# Editing an antibody against a Cellvibrio thioesterase domain

The starting design is an antibody Fv whose heavy-chain loops lie across the strands of its target, a thioesterase domain-containing protein from Cellvibrio. All structures and outcomes here are computed, and none has been checked by experiment.

Target sequence: MNHSFDSVNNILTHHPLKALFNTHIRDYDSGRVVLELKTLDQFADIRRLRGTFGCIVDCLACIAGRDSIGDCSVSEYEINFHSSSFSHELVASASIEYSNTQCATYSCSIYAKEDSQNRLIAESQGTLFKN

Starting design: VH: EVQLVQSGAEVKKPGASVKVSCEASGYSLKFKPINWVRQATGQGPEWMGWMLPAVGKSGYAQKFQGRVTLTGDTSISTAYMELSSLRSEDTAVYYCARFVINREVGITQAFGLWGRGTLVTVSS VL: DIVMTQSPSILSASVGDRVTITCRASQTNYNRLAWYQQKPAEAPKLLIYKASNLESGVPSRFSGSGSGTEFTLTISSLQPDDFGIYYCQQSTDDPINFGQGTKVEIK

Predicted complex (target, then binder):
């Protein structure tokens, strides 16, 4: 079942992630999503909490997985951090690498947005289960 | 250097079991399905099943259901295929394989990385 | 189960020939169709995935096309290194399966 761009946009508009970030879909295709994120000014210190990257990953992975397995949740995952610093502007991308009717696997990368070349700050891999 | 390193050749008698190992090197096995494919001499490849180590889930081709067990140990980056109640027609080369990862095209489910194979010979 | 049928079973050709191998699926799929080359005593080598995507390191004389139930592997100018057995593979539905193979012999 394919979801329209409008359906994905509606998910983002109502997603809890917007309590921490301004979000914008940069690219979307079946099994792939790229978001631009800006940290809200009042939460500059909270971005030091590495758990906020988990929120980004959860959001992107589940959006990417919807075309394959529909409404889904992250089951197990890991996040590897490559930098302790990032700009308030981020680019995150997620891709589904495998799916069947009940589960999927994803990869996700989070970059600091920079003029010349985006800098990788975190990577995640994990599994999704159909709700 | 991403590779899959398989255990060595085995000779078995009918009725025995065999357990073939497949060690992943240069990437994390945990969140990547590992597949098992066998090939008897003069025959095409035959998919046996898949296993996802992170959650311990597996799926088997119907032909092998009840005789094959696919497992993994992420602490040593190794997957295993165990085939029981061996018959002479189980004589084949057994491969582990991983899907191509190309995030620009999405799901491929095509085998881009193969082990070199493990010959299992079943003879009386 | 989706059954994959290749034709021809054996193909004799000369160096420089254009070679075409066909793979037919018993049901429509989502272009999750791959092509492999296999030489004696080696694992299959991936050539094409998702019907038309060329795997890294594979010469550009190999190409794939088709959709639905009929898929084609083409070698535009056969080289001595291209003899072997070619397999198609579908992964739209479990079980994943392969065609029975096409042996390409140099005449």
């Amino acid at each position: 079942m394919n979801h329209s761009f409008d359906s994905v946009n509606n998910i983002l508009t109502h997603h809890p992630l917007k309590a921490l970030f301004n979000t914008h879909i940069r690219d979307y295709d079946s099994g792939r999503v790229v978001l631009e994120l800006k940290t809200l000014d009042q939460f500059a210190d909270i971005r030091r909490l590495r758990g906020t990257f988990g929120c980004i990953v959860d959001c992107l992975a589940c959006i990417a997985g919807r075309d394959s397995i529909g409404d889904c949740s992250v089951s197990e995952y890991e996040i590897n951090f490559h930098s302790s610093s990032f700009s308030h502007e981020l680019v995150a991308s997620a891709s589904i690498e495998y799916s069947n009717t009940q589960c999927a696997t994803y990869s996700c990368s989070i970059y600091a947005k920079e003029d010349s070349q985006n800098r990788l700050i975190a990577e995640s891999q994990g599994t999704l289960f159909k709700n | 250097e991403v590779q899959l390193v398989q255990s060595g050749a085995e000779v078995k008698k009918p009725g025995a079991s065999v357990k073939v190992s497949c060690e992943a090197s240069g990437y994390s096995l945990k969140f990547k399905p590992i597949n098992w494919v066998r090939q008897a001499t003069g025959q095409g490849p035959e998919w046996m099943g898949w296993m996802l180590p992170a959650v311990g889930k597996s799926g088997y081709a119907q032909k092998f259901q009840g005789r094959v067990t696919l497992t993994g140990d992420t602490s040593i980056s190794t997957a295993y295929m165990e085939l029981s109640s061996l018959r002479s027609e189980d004589t084949a080369v057994y491969y582990c394989a991983r899907f191509v990862i190309n995030r620009e095209v999405g799901i491929t489910q095509a085998f881009g990385l193969w082990g070199r194979g493990t010959l299992v010979t079943v003879s009386s | 189960d989706i059954v994959m049928t290749q034709s021809p079973s054996i193909l004799s050709a000369s160096v420089g020939d254009r070679v075409t191998i066909t793979c037919r699926a018993s049901q429509t799929n989502y272009n999750r169709l791959a092509w492999y080359q296999q030489k004696p005593a080696e694992a299959p080598k991936l050539l094409i995935y998702k019907a038309s995507n060329l795997e890294s390191g594979v010469p550009s004389r190999f190409s794939g096309s088709g959709s639905g139930t009929e898929f084609t592997l083409t070698i535009s100018s056969l080289q001595p290194d291209d003899f072997g057995i070619y397999y198609c593979q579908q992964s739209t539905d479990d079980p994943i399966n392969f065609g029975q193979g096409t042996k390409v012999e140099i005449k």

Numbering runs sequentially along each chain, and antibody residues are heavy-chain unless marked light-chain. In CDR-H1, Phe31 rests on target Glu76, Tyr77, Glu78, Gln125 and Gly126, while Lys32 forms a salt bridge with target Glu97. CDR-H2 covers target Thr105, Thr127 and Phe129, and CDR-H3 follows the target strand from Ser95 to Tyr98.

## Around the heavy-chain loops

Is binding likely to be reinforced by Lys30Tyr+Ile101Leu? Prediction: no, likely undermined. Lys30 only grazes target Glu76, and Ile101 packs against target Glu97. The edited antibody cannot be placed reliably, so either the lost charge or the altered branching could be responsible.

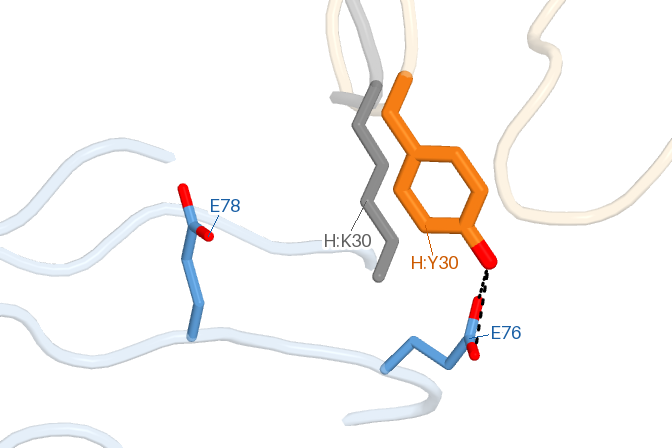
Heavy-chain Lys30Tyr near target Glu76 and Glu78, with the old side chain gray, the new one orange and target residues blue. Dashes in these pictures mark polar contacts in a single prediction; the text counts only contacts that most of the models share.

Does Val55Ile+Gln109Lys cost us any binding? Prediction: no, it gains binding. Position 55 in CDR-H2 moves from target Phe129 to Thr127. In CDR-H3, Lys109 keeps glutamine's contact with target Tyr98 and adds a hydrogen bond to the target's Ser99 backbone, while Ile107 also reaches that tyrosine. Either edit may help, and both enter the working design.

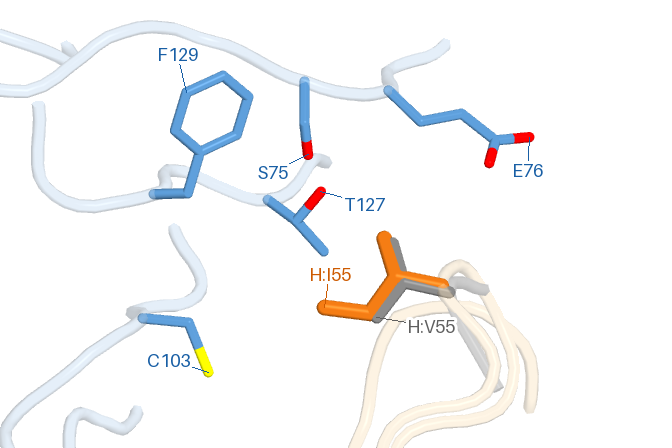
Heavy-chain Val55Ile with target Glu76, Thr127 and Phe129.

Does Ala54Arg improve or worsen binding? Prediction: it worsens it greatly. Ala54 in CDR-H2 brushes target Glu76 and Thr127, whereas arginine packs against Glu76 and forms a salt bridge. That attractive contact does not explain the loss; perhaps the bulk is hard to accommodate.

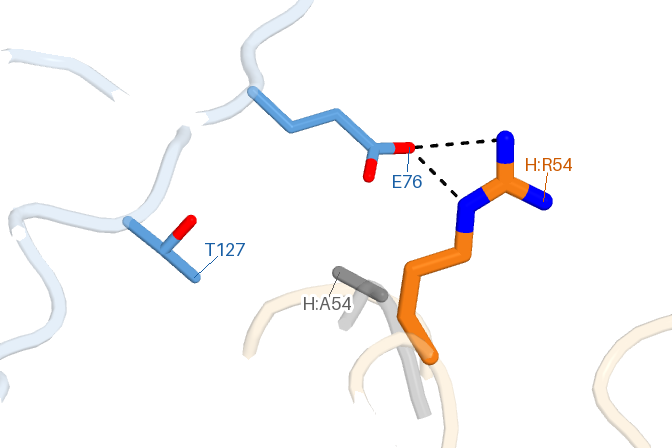
Heavy-chain Ala54Arg with target Glu76 and Thr127.

Should Ile107Leu bind worse than the working design? Prediction: yes, far worse. Ile107 in CDR-H3 lies against target Ile96 and Tyr98, but leucine yields no dependable pose. The two are hydrophobic isomers, so the position of the branch probably matters.

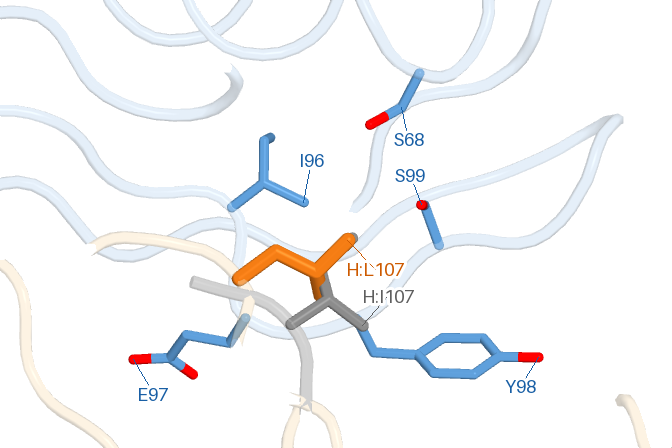
Heavy-chain Ile107Leu beside target Ile96, Glu97 and Tyr98.

## CDR-H1 and its neighbours

Does Phe31Thr+Pro33Ser+Ala54His+Ile101Arg leave binding intact? Prediction: no, it impairs it severely. Small polar residues replace Phe31's broad ring and Pro33, which touches target Tyr98, while positions 54 and 101 grow. Lost packing is a plausible cause, but the new placement is uncertain.

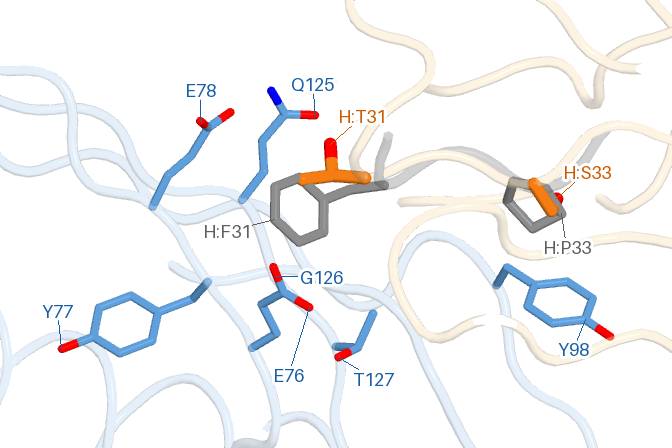
Heavy-chain Phe31Thr+Pro33Ser laid onto the earlier pose, with target Glu76 to Glu78, Tyr98 and Gln125 to Thr127.

Is the interaction likely to be reinforced by Ser28Thr+Lys30Asp+Pro33Ser+Leu52Ala? Prediction: no, likely much undermined. No clear pose emerges. Ser28 has little contact to lose, but Asp30 may repel target Glu76, serine removes the proline against target Tyr98, and alanine shortens the leucine covering target Thr105 and Thr127.

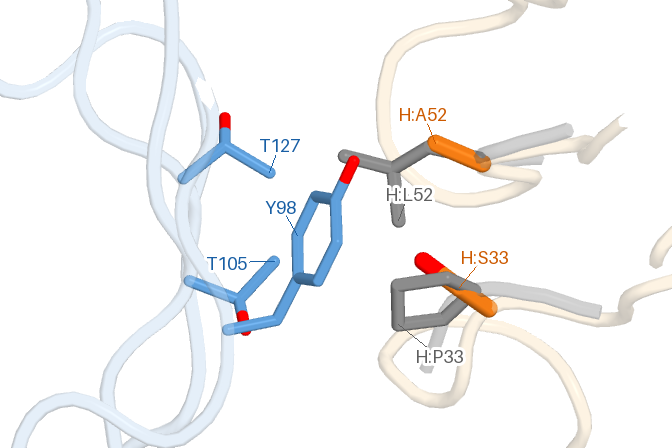
Heavy-chain Pro33Ser+Leu52Ala laid onto the earlier pose, with target Tyr98, Thr105 and Thr127.

Does Phe31Asn+Trp50Leu+Phe99Met+Arg103Thr cost us binding? Prediction: yes, a great deal. Besides Phe31, the aromatic rings near target Tyr98 go. So does Arg103, which now forms a salt bridge with target Glu97 and a hydrogen bond with target Ser107. Without a trustworthy pose, these losses cannot be separated.

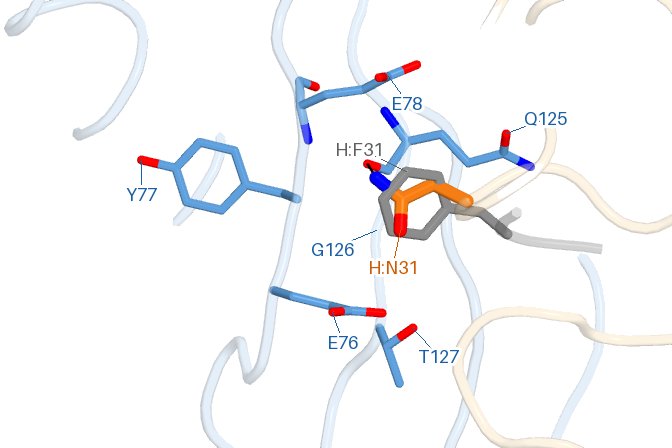
Heavy-chain Phe31Asn with target Glu76 to Glu78 and Gln125 to Thr127.

Does Phe31Leu+Phe99Leu+Ile101Arg+Arg103Ser improve or worsen binding? Prediction: it worsens it sharply. The leucines stay hydrophobic but offer less surface than the rings they replace. An arginine at 101 might seem a substitute partner for target Glu97, yet this combination finds no convincing fit.

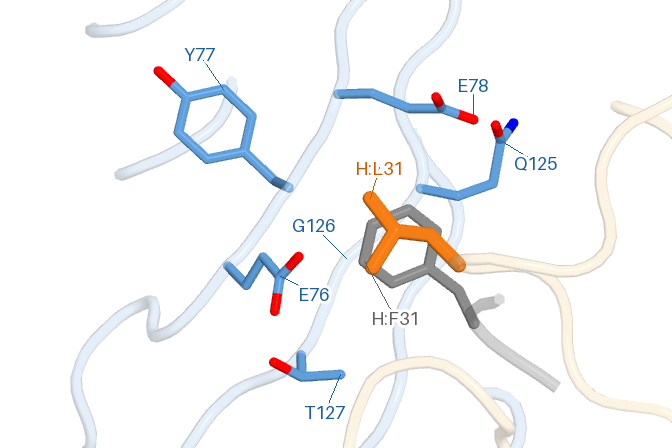
Heavy-chain Phe31Leu with target Glu76 to Glu78 and Gln125 to Thr127.

Should Phe31Tyr+Lys32Ile+Trp50Ser+Leu52Ile bind worse than the working design? Prediction: yes, much worse. The pose is unresolved. Position 31 stays aromatic and 52 hydrophobic, but Trp50's bulk disappears, and isoleucine cannot reproduce Lys32's salt bridge to target Glu97 or its hydrogen bond to target Gln125.

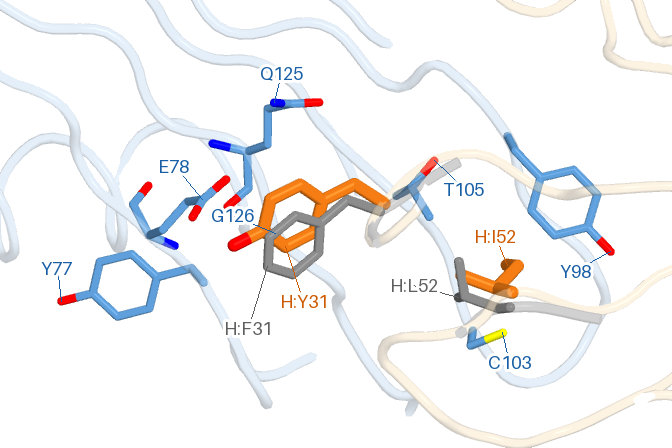
Heavy-chain Phe31Tyr+Leu52Ile laid onto the earlier pose, with target Tyr77, Glu78, Thr105 and Gln125.

Does Phe31Trp+Leu52Thr+Phe99Lys+Ile107Val leave binding intact? Prediction: no, it impairs it badly. Tryptophan may crowd Phe31's site, positions 52 and 107 lose hydrophobic surface, and a charge replaces the ring against target Tyr98. These remain guesses, since the antibody has no reliable placement.

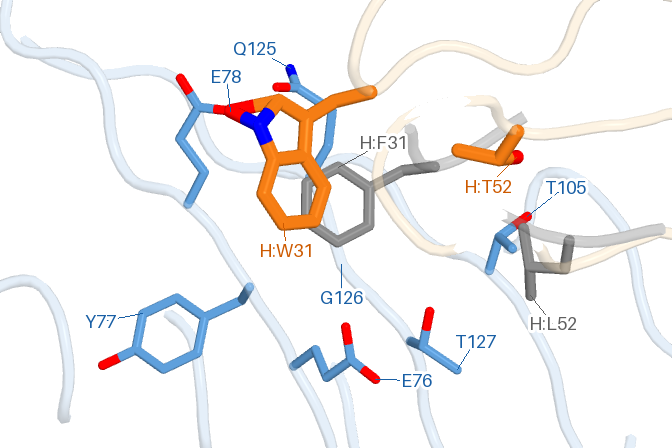
Heavy-chain Phe31Trp+Leu52Thr with target Glu76 to Glu78, Thr105 and Thr127.

## The target's Glu76 and Tyr98 patches

Is binding likely to be reinforced by Ala54Tyr+Ile101Lys? Prediction: no, likely heavily undermined. Lysine could in principle pair with target Glu97, where Ile101 packs, but no credible pose results. Tyrosine, like arginine earlier, may be too large beside target Glu76.

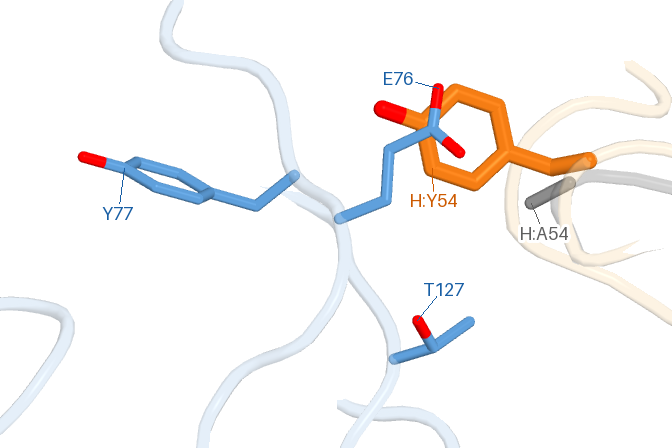
Heavy-chain Ala54Tyr laid onto the earlier pose, with target Glu76, Tyr77 and Thr127.

Does Phe31Trp+Ala54Phe+Ile107Leu+Lys109Trp cost us binding? Prediction: yes, the loss is large. Bigger rings arrive beside target Glu76, and Lys109's bond to the target backbone is given up. The placement is again unclear, and Ile107Leu, already unfavorable alone, could account for the result.

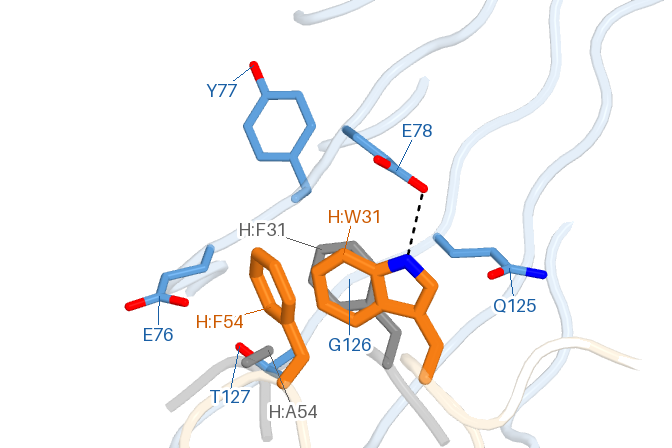
Heavy-chain Phe31Trp+Ala54Phe with target Glu76 to Glu78 and Gln125 to Thr127.

Does Pro33Arg+Phe99Trp+Ile101Val+Arg103Ser improve or worsen binding? Prediction: it worsens it markedly. Positions 33 and 99 both grow against target Tyr98, while 101 and 103 shrink beside target Glu97. Crowding or the missing salt bridge may be why no firm pose appears.

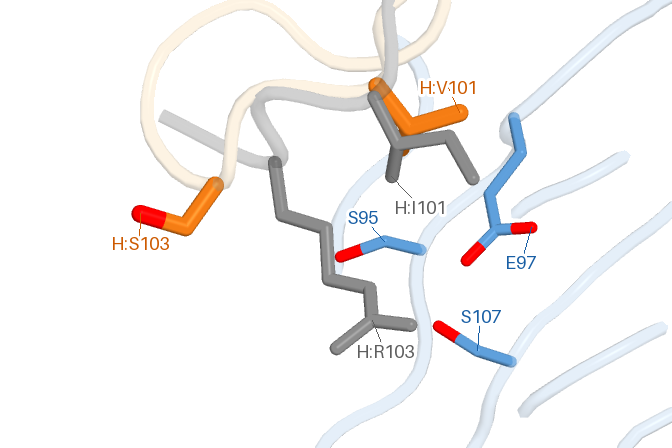
Heavy-chain Ile101Val+Arg103Ser laid onto the earlier pose, with target Ser95, Glu97 and Ser107.

Should heavy-chain Ser28Lys+Pro33Val+Phe99Ile with light-chain Ala51Val bind worse than the working design? Prediction: no, it should bind better. Where Ser28 only skims target Glu78, lysine makes a salt bridge. Val33 and Ile99 still pack against target Tyr98, which loses Ile107 but gains a hydrogen bond from Asn35, and Trp50 settles against target Asn100 and Cys103. Light-chain position 51 makes no steady contact before or after. The credit cannot be divided, and all four edits carry forward.

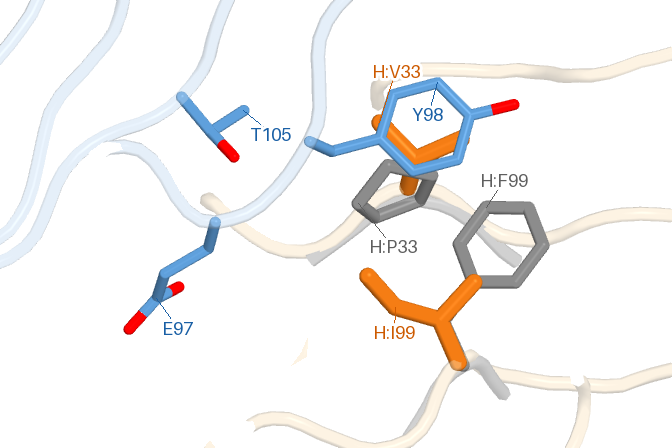
Heavy-chain Pro33Val+Phe99Ile with target Glu97, Tyr98 and Thr105.

Does Ile99Val leave binding intact? Prediction: yes, and it improves it. Valine keeps the packing on target Tyr98, while Ile107 loses a contact with target Glu97. The contacts do not explain the gain, though a smaller branched residue may fit more easily. Val99 joins the working design.

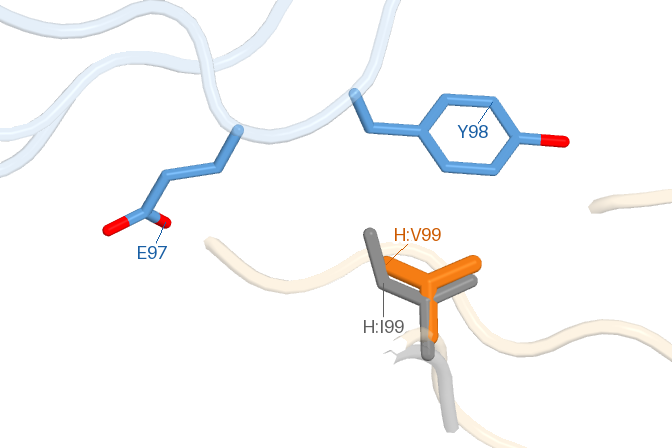
Heavy-chain Ile99Val with target Glu97 and Tyr98.

## The charged contacts

Is the interaction likely to be reinforced by Lys28Leu+Lys32Asn? Prediction: no, likely undermined. The neutral replacements hardly reach the target, giving up salt bridges to its Glu78 and Glu97 and the hydrogen bond to its Gln125. Lys30 picks up a salt bridge with target Glu76, apparently too little to compensate.

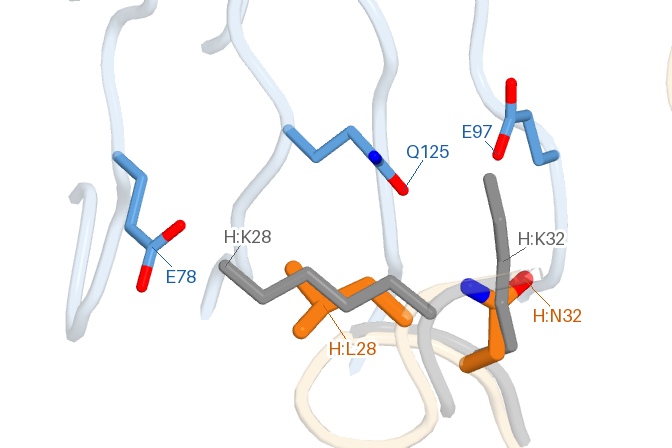
Heavy-chain Lys28Leu+Lys32Asn with target Glu78, Glu97 and Gln125.

Does Ser58Gly+Arg103Tyr cost us binding? Prediction: yes, a lot. Tyr103 still packs on target Ser95 and hydrogen-bonds to target Glu97 and Ser107, but lacks arginine's salt bridge. In CDR-H2, Gly58 loses serine's faint touch on target Gln102, while Trp50 leaves that glutamine and Ile55 leaves target Glu76. Lost charge is a plausible cause, though glycine may also loosen its loop.

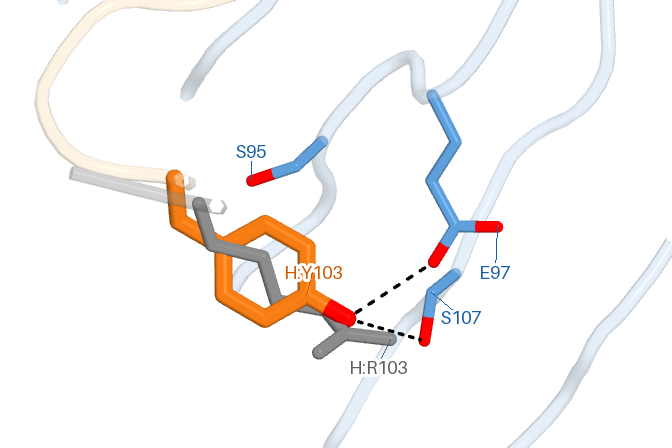
Heavy-chain Arg103Tyr with target Ser95, Glu97 and Ser107.

## What this target wants

The best design carries heavy-chain Ser28Lys+Pro33Val+Val55Ile+Phe99Val+Gln109Lys and light-chain Ala51Val. Its interface is modelled with confidence, and its predicted binding is far better than at the start.

Final design: VH: EVQLVQSGAEVKKPGASVKVSCEASGYKLKFKVINWVRQATGQGPEWMGWMLPAIGKSGYAQKFQGRVTLTGDTSISTAYMELSSLRSEDTAVYYCARVVINREVGITKAFGLWGRGTLVTVSS VL: DIVMTQSPSILSASVGDRVTITCRASQTNYNRLAWYQQKPAEAPKLLIYKVSNLESGVPSRFSGSGSGTEFTLTISSLQPDDFGIYYCQQSTDDPINFGQGTKVEIK

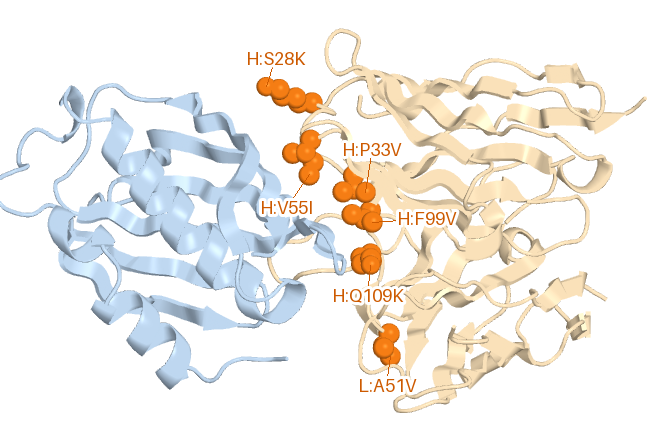
The final complex, with the target pale blue, the antibody pale orange and side chains that differ from the start as orange spheres.

The predictions favor positive heavy-chain residues facing the target's glutamates: Lys28 at Glu78, and Lys32 and Arg103 at Glu97. Around target Tyr98 they favor compact hydrophobic Val33 and Val99, a hydrogen bond from Asn35, and Lys109 reaching the neighbouring backbone. Ile107 suits target Ile96, with Trp50, Leu52 and Ile55 supplying CDR-H2's packing. Phe31 and Ile101 also look worth keeping, since every design replacing them is predicted to bind worse, although neither is ever edited alone.

The predictions argue against leucine at 107, bulky residues at 54, and removing the positive charges that pair with target Glu78 and Glu97. A new salt bridge is not enough in itself, as Ala54Arg shows; the side chain apparently has to suit its space too.